A binder for this metal-binding protein from Gammaproteobacteria faces a surface of mixed chemistry. Exposed valines and aromatic rings sit beside backbone groups that offer hydrogen bonds, and acidic and basic side chains lie close together. An antibody Fv has to cover the greasy patches while finding suitable partners for the polar ones.

The target: MNCINCKASFNLEFALSNSVFSWPEMQTIWYVCPDCNKGNHIRFNSQKVELIKSVTNNGTSWETVHDYFEPTIDVRIDSTYLHVWFNGKHFEIESRV

The starting Fv: VH: QVQLQESGAELMKPGASVKLSCKTSGYVFLNRPVEWLKQRPGHGLEWVGEILPADGDTKYNEKFKGRATFTADTSSNMAYMQLSSLTTEDSAIYYCARKFVESGRYFAYWGQGTSVTVSS VL: DIVMTQSPSSLSVSAGEKVTLSCKSSQSLTKEEFGLNYLAWYQQKPGQAPKLLIYGASTRYSGVPDRFTGSGSGTDFTLTISSVQAEDLAVYYCQNGYRKPFTFGAGTKLELK

Folding the sequences together gives this model.
Amino acid sequence: MNCINCKASFNLEFALSNSVFSWPEMQTIWYVCPDCNKGNHIRFNSQKVELIKSVTNNGTSWETVHDYFEPTIDVRIDSTYLHVWFNGKHFEIESRV
Amino acid sequence: QVQLQESGAELMKPGASVKLSCKTSGYVFLNRPVEWLKQRPGHGLEWVGEILPADGDTKYNEKFKGRATFTADTSSNMAYMQLSSLTTEDSAIYYCARKFVESGRYFAYWGQGTSVTVSS
Amino acid sequence: DIVMTQSPSSLSVSAGEKVTLSCKSSQSLTKEEFGLNYLAWYQQKPGQAPKLLIYGASTRYSGVPDRFTGSGSGTDFTLTISSVQAEDLAVYYCQNGYRKPFTFGAGTKLELK
């Protein structure tokens, strides 16, 4: 995947390790690119990993910029965390709200 | 090499306010909450709360709500904690910290601590 | 708030001895759906900040020697040091990582005889 702003390359494990919050009900995490400090939103849709961007100023509409199939991912929601199992690691990304 | 550098020791009188600082480096400041903890001899460690610099969102331990105030300056990668209406119970070492990257539950990175002494 | 109770409050041992430290929580720290235990152990040497030793009840943090072993689930947790070294003299804290506010035990002070 590439940052939506500066096109710096990143992989899913790096994004998961550098995400501080999520919207668990939308299965979306927020990744800040270390090269340009701009946010990237990554959505999990079953086993599809989607880099998305807002097409509205208030974030009410989103478009997929890039996607791919990741058959080894497992994504689960609890009350305030998004849980992602990937590459033998378990990531817990706290809800924004 | 995540680093947190705290301000120097403070000698205060009861009723005053103090503002402690935490300079961060080695990570993306915007994207990681800065944690604040208090340690008194005989009382162990207490989580005071946290601030997410990206949007200024704060969460406070109810015990400190109304007396502790967190701020962050994203231009300087500095986090601050202000304590108001100081009493001798506020005499402690105060740490800034950052949580482990895989889970937002555990404190993996710590500043060196700031000693605050409140005496009449 | 989840109350964390540690025992003993202090312990005096000889180098090379096996020691066991207890931590009990007022509520379960186990997320049953995922088999996860939200308990951490910290080591604090005099004049230093705490250091993370164990997270998830049993997982050693990076750089932690194999002689440190965490175990337990639910409300009962144990830190074991299989052969105490002089450098292990510290106060050990357990932490509730299950929900905010994150709470700590009062600590166990480990001393060398």

Nothing here has been tested at the bench: the structures and all effects on binding come from computation. Numbering runs sequentially along each chain. Binder residues are marked VH or VL, and unmarked residues belong to the target. Each variant is built on, and compared with, the current lead, initially the starting Fv.

## Variant 1: two VL aromatics

Combining VL p.Phe34Gln and VL p.Tyr38Asp decreases predicted affinity. VL Phe34 lies against Arg76, Asp78, His83 and Trp85; glutamine keeps only His83 and adds a hydrogen bond to the Ile77 backbone. At VL 38, a hydrogen bond to Glu92 gives way to a carboxylate near that same acid. Lost packing and charge repulsion could both contribute.

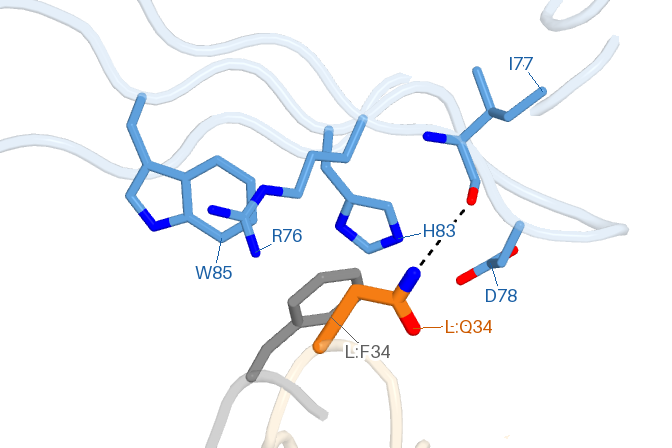
VL p.Phe34Gln beside Arg76, Asp78, His83 and Trp85, with the old side chain gray, the new one orange and target residues blue. Each close-up shows one of several predicted models, with close polar atoms joined by dashes; the text follows the consensus of the predictions, so the two can differ.

## Variant 2: CDR-H1 and CDR-H2

With VH p.Asn31Ser, p.Arg32Lys and p.Asp55Leu, predicted affinity increases. VH Leu55 gives up a salt bridge to Arg96 but packs against it, Phe21 and Trp30, while VH Asp57 takes over the bridge. The two CDR-H1 residues make fewer contacts than before, though VH Lys32 still bonds to the Ser19 backbone. Covering aromatics while keeping Arg96 paired plausibly explains the gain. All three substitutions enter the current lead.

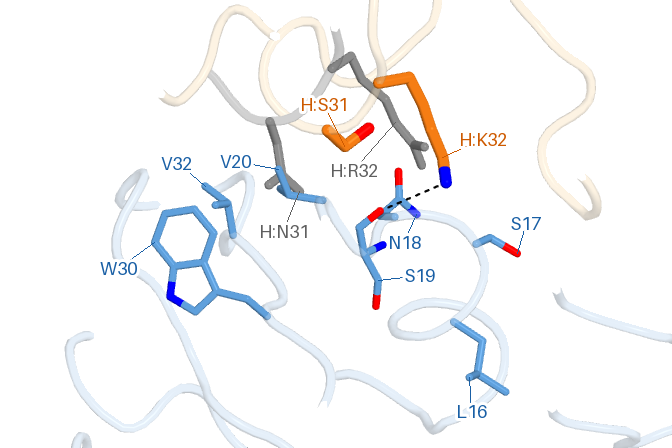
VH p.Asn31Ser and p.Arg32Lys near Ser17, Asn18, Ser19 and Val20.

## Variant 3: VH 57, 103 and 105

The set VH p.Asp57Glu, p.Ser103Arg and p.Arg105Tyr is predicted to bind much worse. VH Glu57 preserves the bridge to Arg96, but Glu92 loses both its hydrogen bond from VH Ser103 and its salt bridge with VH Arg105. The new arginine hardly reaches it, and the tyrosine settles against Tyr81 and Glu94. That makes CDR-H3 the likelier source of the loss.

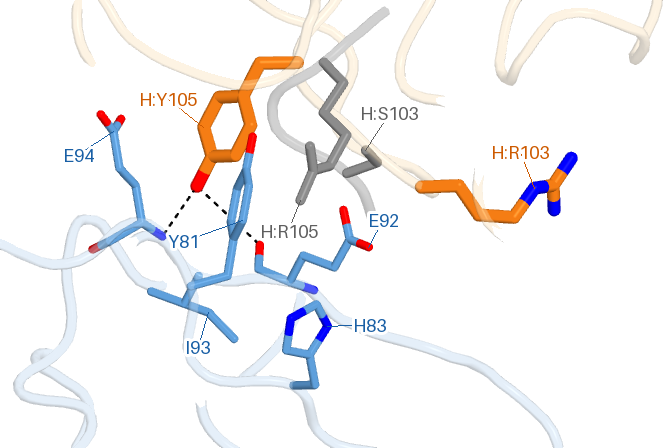
VH p.Arg105Tyr and p.Ser103Arg with Tyr81, Glu92 and Glu94.

## Variant 4: across the VH loops

The calculation disfavors VH p.Ser31Phe, p.Ala54Ile and p.Glu102Arg together. VH 31 moves from Asn18 to Val32, and VH 54 from Val20 to Trp30. VH Arg102 keeps its backbone bond with Glu92 but puts a positive charge near Lys89, formerly a salt bridge partner. Repulsion is one candidate cause, and disturbed packing in the other loops is another.

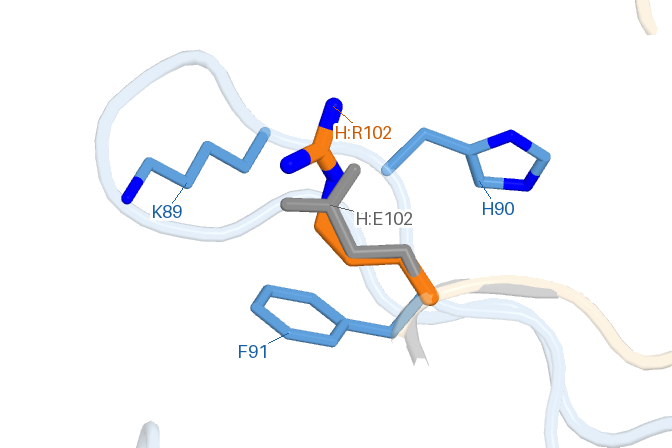
VH p.Glu102Arg beside Lys89, His90 and Phe91.

## Variant 5: VH 30 and 104

Predicted affinity is far lower with VH p.Leu30Pro and p.Gly104Leu. Proline abandons the packing of VH Leu30 on Val32 and Asn37, while the new leucine only grazes Tyr81 and the strand from Glu92 to Glu94. These contacts hardly account for so large a drop; restricted backbone freedom may contribute.

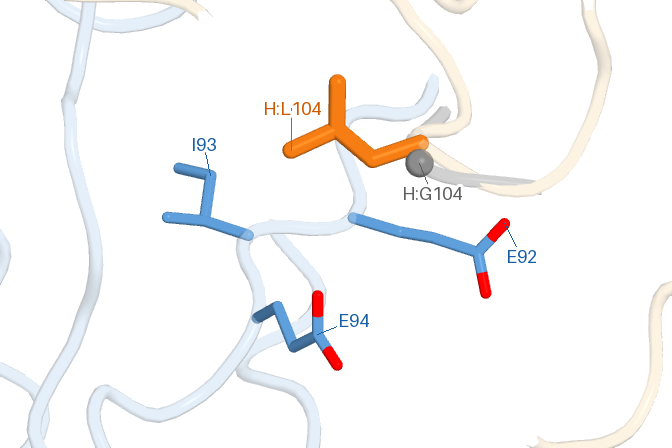
VH p.Gly104Leu alongside Glu92, Ile93 and Glu94.

## Variant 6: within CDR-H3

Pairing VH p.Glu102Arg with VH p.Gly104His leaves predicted affinity about unchanged. The Lys89 salt bridge disappears, but VH His104 packs on Ile93 and Glu94 and bonds to the backbones of Glu92 and Glu94. Gains and losses may cancel. Evidently the model can accommodate arginine at VH 102 and a side chain at VH 104, at least together.

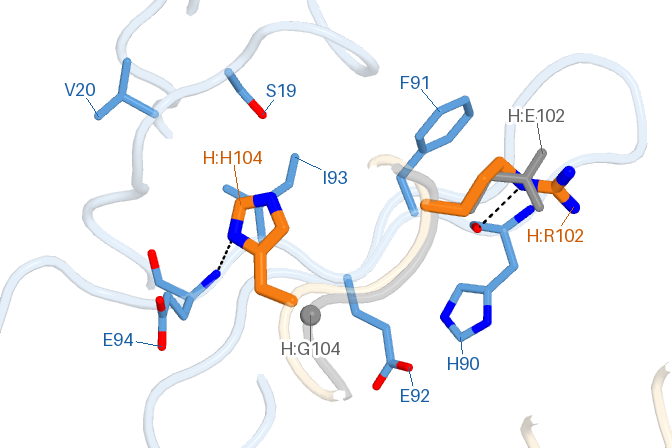
VH p.Glu102Arg and p.Gly104His with Phe91, Glu92, Ile93 and Glu94.

## Variant 7: three rings

Introducing VH p.Ser31Trp, p.Lys59His and p.Arg105Trp is predicted to diminish binding sharply. VH Trp31 spreads over Val20, Trp30 and Val32, but the salt bridges from VH 59 to Glu94, VH 105 to Glu92 and VH Glu102 to Lys89 all vanish. Extra hydrophobic contact apparently cannot make up for these losses.

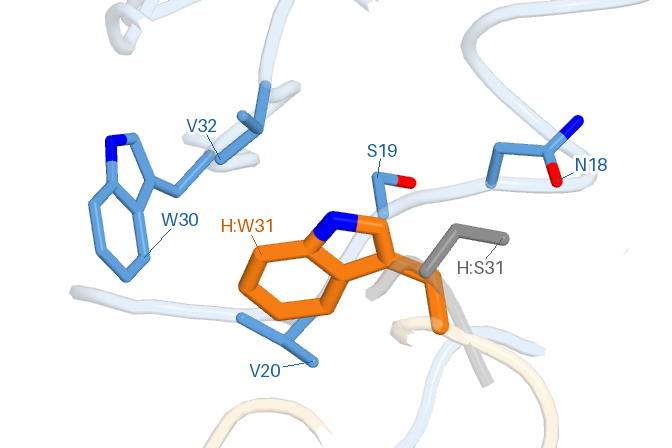
VH p.Ser31Trp among Asn18, Val20, Trp30 and Val32.

## Variant 8: two reversions and a CDR-L3 change

VH p.Lys32Arg, VH p.Leu55Asp and VL p.Tyr98Glu give a lower predicted affinity. VH Asp55 regains the Arg96 bridge at the expense of packing on Phe21 and Trp30, and VH 32 switches its backbone partner from Ser19 to Ser17. Neither residue at VL 98 makes lasting target contact. The result fits a preference for leucine at VH 55 without isolating it.

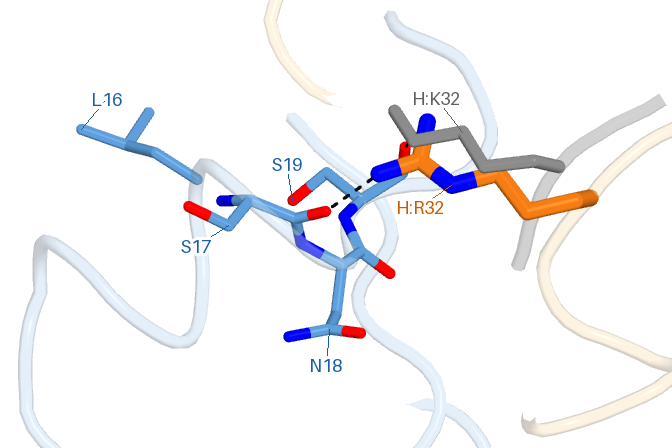
VH p.Lys32Arg near Ser17, Asn18 and Ser19.

## Variant 9: VH 52 and 105

Predicted affinity holds roughly steady with VH p.Leu52Ile and p.Arg105Ser. Isoleucine packs on Val20 just as leucine does. Serine surrenders the Glu92 salt bridge but hydrogen-bonds to Tyr81, and the VH Gly104 backbone now bonds to Tyr81 and Glu92. The bridge thus looks replaceable, perhaps because a small residue lets the loop find other polar contacts.

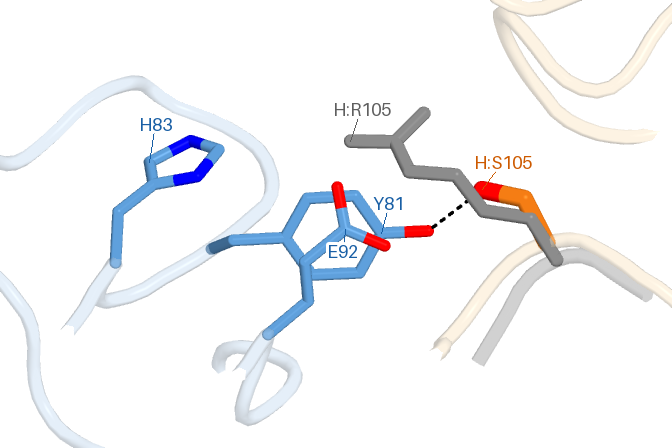
VH p.Arg105Ser with Tyr81, His83 and Glu92.

## Variant 10: VH 31, 103 and 105

A variant carrying VH p.Ser31Gly, p.Ser103Gly and p.Arg105His is strongly disfavored by the calculation. Both glycines merely brush the target, and histidine retains only Tyr81. Glu92 loses two polar partners, VH Glu102 lets go of Lys89 and Phe91, and the Fv shifts on the target. The damage appears to spread beyond the substituted positions.

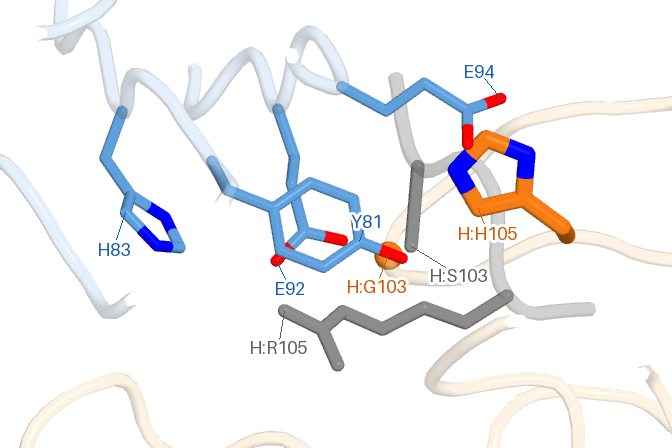
VH p.Arg105His and p.Ser103Gly near Tyr81, Glu92 and Glu94.

## Variant 11: VH 31 and 55

With VH p.Ser31Pro and p.Leu55Arg, the Fv is predicted to bind worse. Proline touches Val20 instead of Asn18. Arginine keeps Phe21 but loses Trp30 and brings its charge close to Arg96, probably a poor match for an aromatic patch with a basic neighbor.

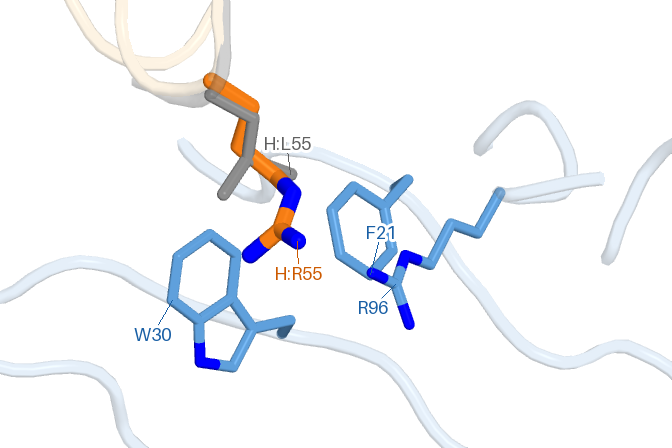
VH p.Leu55Arg beside Phe21, Trp30 and Arg96.

## Variant 12: one change per chain

Predicted affinity decreases with VH p.Leu30Arg and VL p.Phe34Pro. VH Arg30 stays on Asn37 but leaves Val32, while VL Pro34 keeps His83 and Trp85 but no longer reaches Arg76. Each substitution trims a packing surface, so either could be responsible.

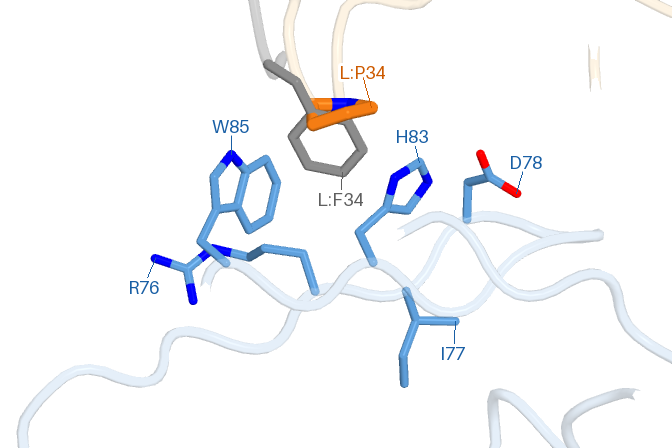
VL p.Phe34Pro with Arg76, His83 and Trp85.

## Variant 13: CDR-L1

Together, VL p.Leu36Tyr and p.Tyr38Asp are predicted to diminish binding. Where VL Leu36 touches only His90, tyrosine packs against and hydrogen-bonds to both His90 and Trp85. However, VL Asp38 loses contact with Glu92, and the bridge from VH Glu102 to Lys89 breaks. As in variant 1, suspicion falls on removing VL Tyr38, though that change is never tested alone.

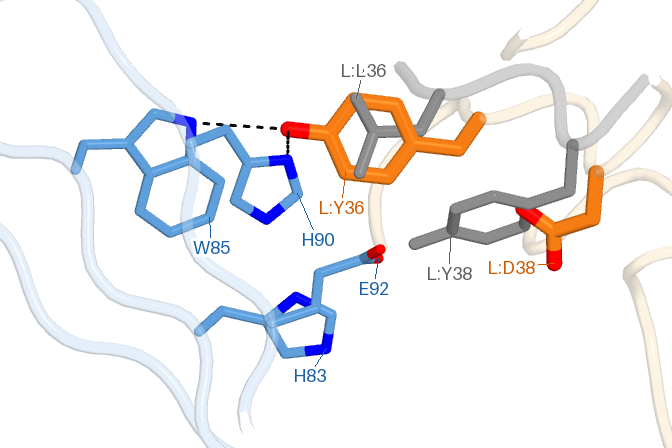
VL p.Leu36Tyr and p.Tyr38Asp near Trp85, His90 and Glu92.

## Variant 14: VH 28 and 105

The calculation is essentially indifferent to VH p.Val28Glu with p.Arg105Ser. Glutamate keeps the valine's contacts with Asn18 and Pro34. VH Ser105 again trades the Glu92 bridge for a bond to Tyr81, with the VH Gly104 backbone engaging both. Seeing this rearrangement twice strengthens the case that it compensates.

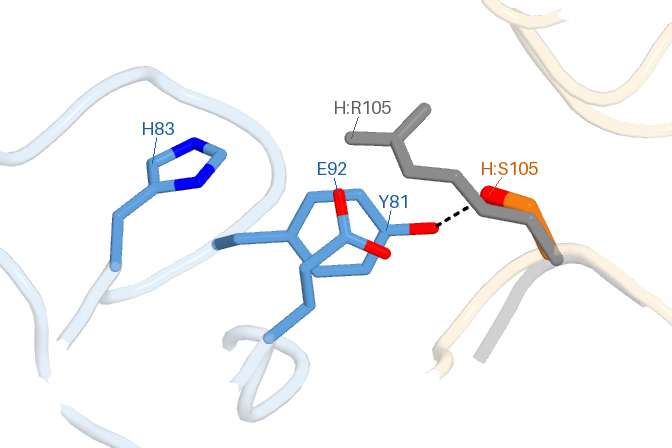
VH p.Arg105Ser beside Tyr81, His83 and Glu92.

## Variant 15: VH 30 and position 102 of each chain

For VH p.Leu30Tyr, VH p.Glu102Asp and VL p.Phe102Leu, predicted affinity is lower. Tyrosine preserves the contacts with Val32 and Asn37. The shorter VH Asp102 loses Lys89 and bonds to Ser17 instead, while VL 102 has no stable target contact either way. Since variant 6 tolerates losing the Lys89 bridge, the contacts leave this decline partly unexplained.

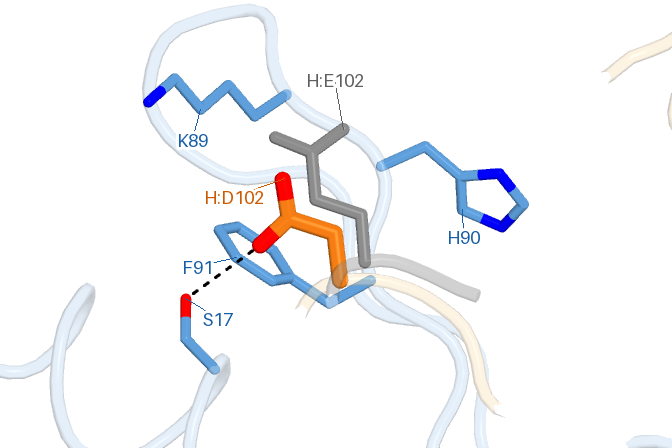
VH p.Glu102Asp with Ser17, Lys89 and Phe91.

## Variant 16: VH 50 and 101

The pair VH p.Glu50His and p.Val101Asp is predicted to boost binding. Histidine removes a negative charge from beside Glu94, and VH Asp101 bonds to Ser17 through its own backbone, where valine made only glancing contact. CDR-H1 also resettles: VH Val28 gains Phe14, Val32 and a backbone bond to Asn18, although VH Leu55 loses Phe21. Reduced repulsion and a closer loop fit may both help. Both substitutions join the current lead.

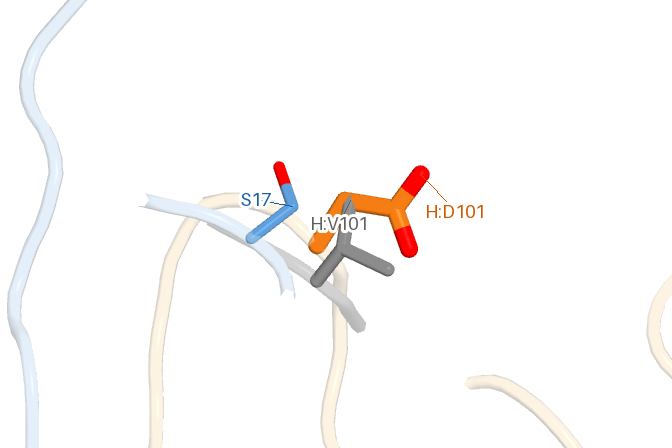
VH p.Val101Asp next to Ser17.

## Variant 17: aromatics in CDR-H1

Predicted affinity decreases steeply with VH p.Tyr27Phe and p.Ser31Tyr. VH 27 loses only a marginal contact with Asn18. VH Ser31, however, now bonds to the backbones of Asn18 and Val32, and tyrosine replaces those bonds with packing on Phe14, Asn18, Val32 and Pro34. VH Val28 also loses its new bond to Asn18, suggesting that the ring pushes the loop out of place.

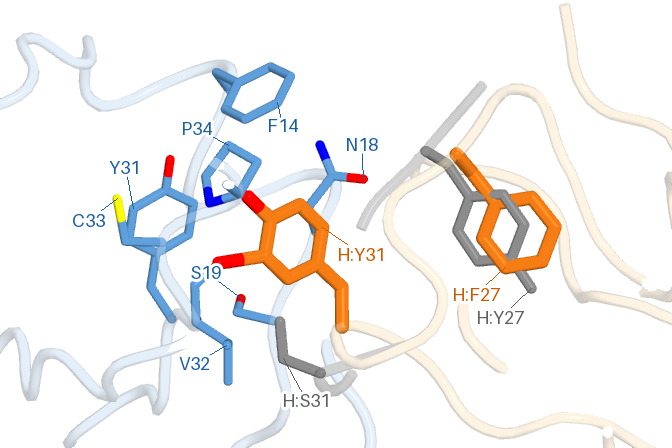
VH p.Ser31Tyr and p.Tyr27Phe among Phe14, Asn18, Val32 and Pro34.

## What this target wants

The best design is variant 16, which carries VH p.Asn31Ser, p.Arg32Lys, p.Glu50His, p.Asp55Leu and p.Val101Asp. It is predicted to bind far better than the starting Fv, and its interface is modelled with confidence.

The final Fv: VH: QVQLQESGAELMKPGASVKLSCKTSGYVFLSKPVEWLKQRPGHGLEWVGHILPALGDTKYNEKFKGRATFTADTSSNMAYMQLSSLTTEDSAIYYCARKFDESGRYFAYWGQGTSVTVSS VL: DIVMTQSPSSLSVSAGEKVTLSCKSSQSLTKEEFGLNYLAWYQQKPGQAPKLLIYGASTRYSGVPDRFTGSGSGTDFTLTISSVQAEDLAVYYCQNGYRKPFTFGAGTKLELK

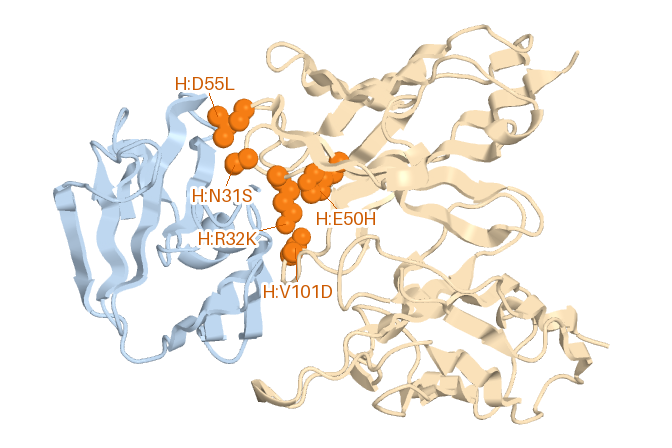
The final complex, with the target pale blue, the binder pale orange and side chains that differ from the start as orange spheres.

Because substitutions always come in groups, preferences at single positions remain inferences. The predictions favor a small hydrogen-bonding serine at VH 31, able to reach the backbones of Asn18 and Val32; every variant with an aromatic, glycine or proline there fares worse. They also favor hydrophobic cover from VH Leu30 on Val32, leucine or isoleucine at VH 52 on Val20, VH Leu55 on Trp30, and VL Phe34 on His83 and Trp85.

Glu92 is the polar hub, held by VL Tyr38, VH Arg105 and the backbones of VH Glu102 and Gly104. Serine can stand in at VH 105, whereas ring side chains there always accompany large predicted losses. Around this hub, the favored design pairs VH Asp57 with Arg96, VH Lys99 and VL Lys100 with Glu94, and VL Lys31 with Asp78, while the Lys89 bridge appears optional. The calculations argue against aspartate at VL 38, glutamate at VH 50 and a charge of either sign at VH 55, and against giving up well-placed hydrogen bonds for bulk.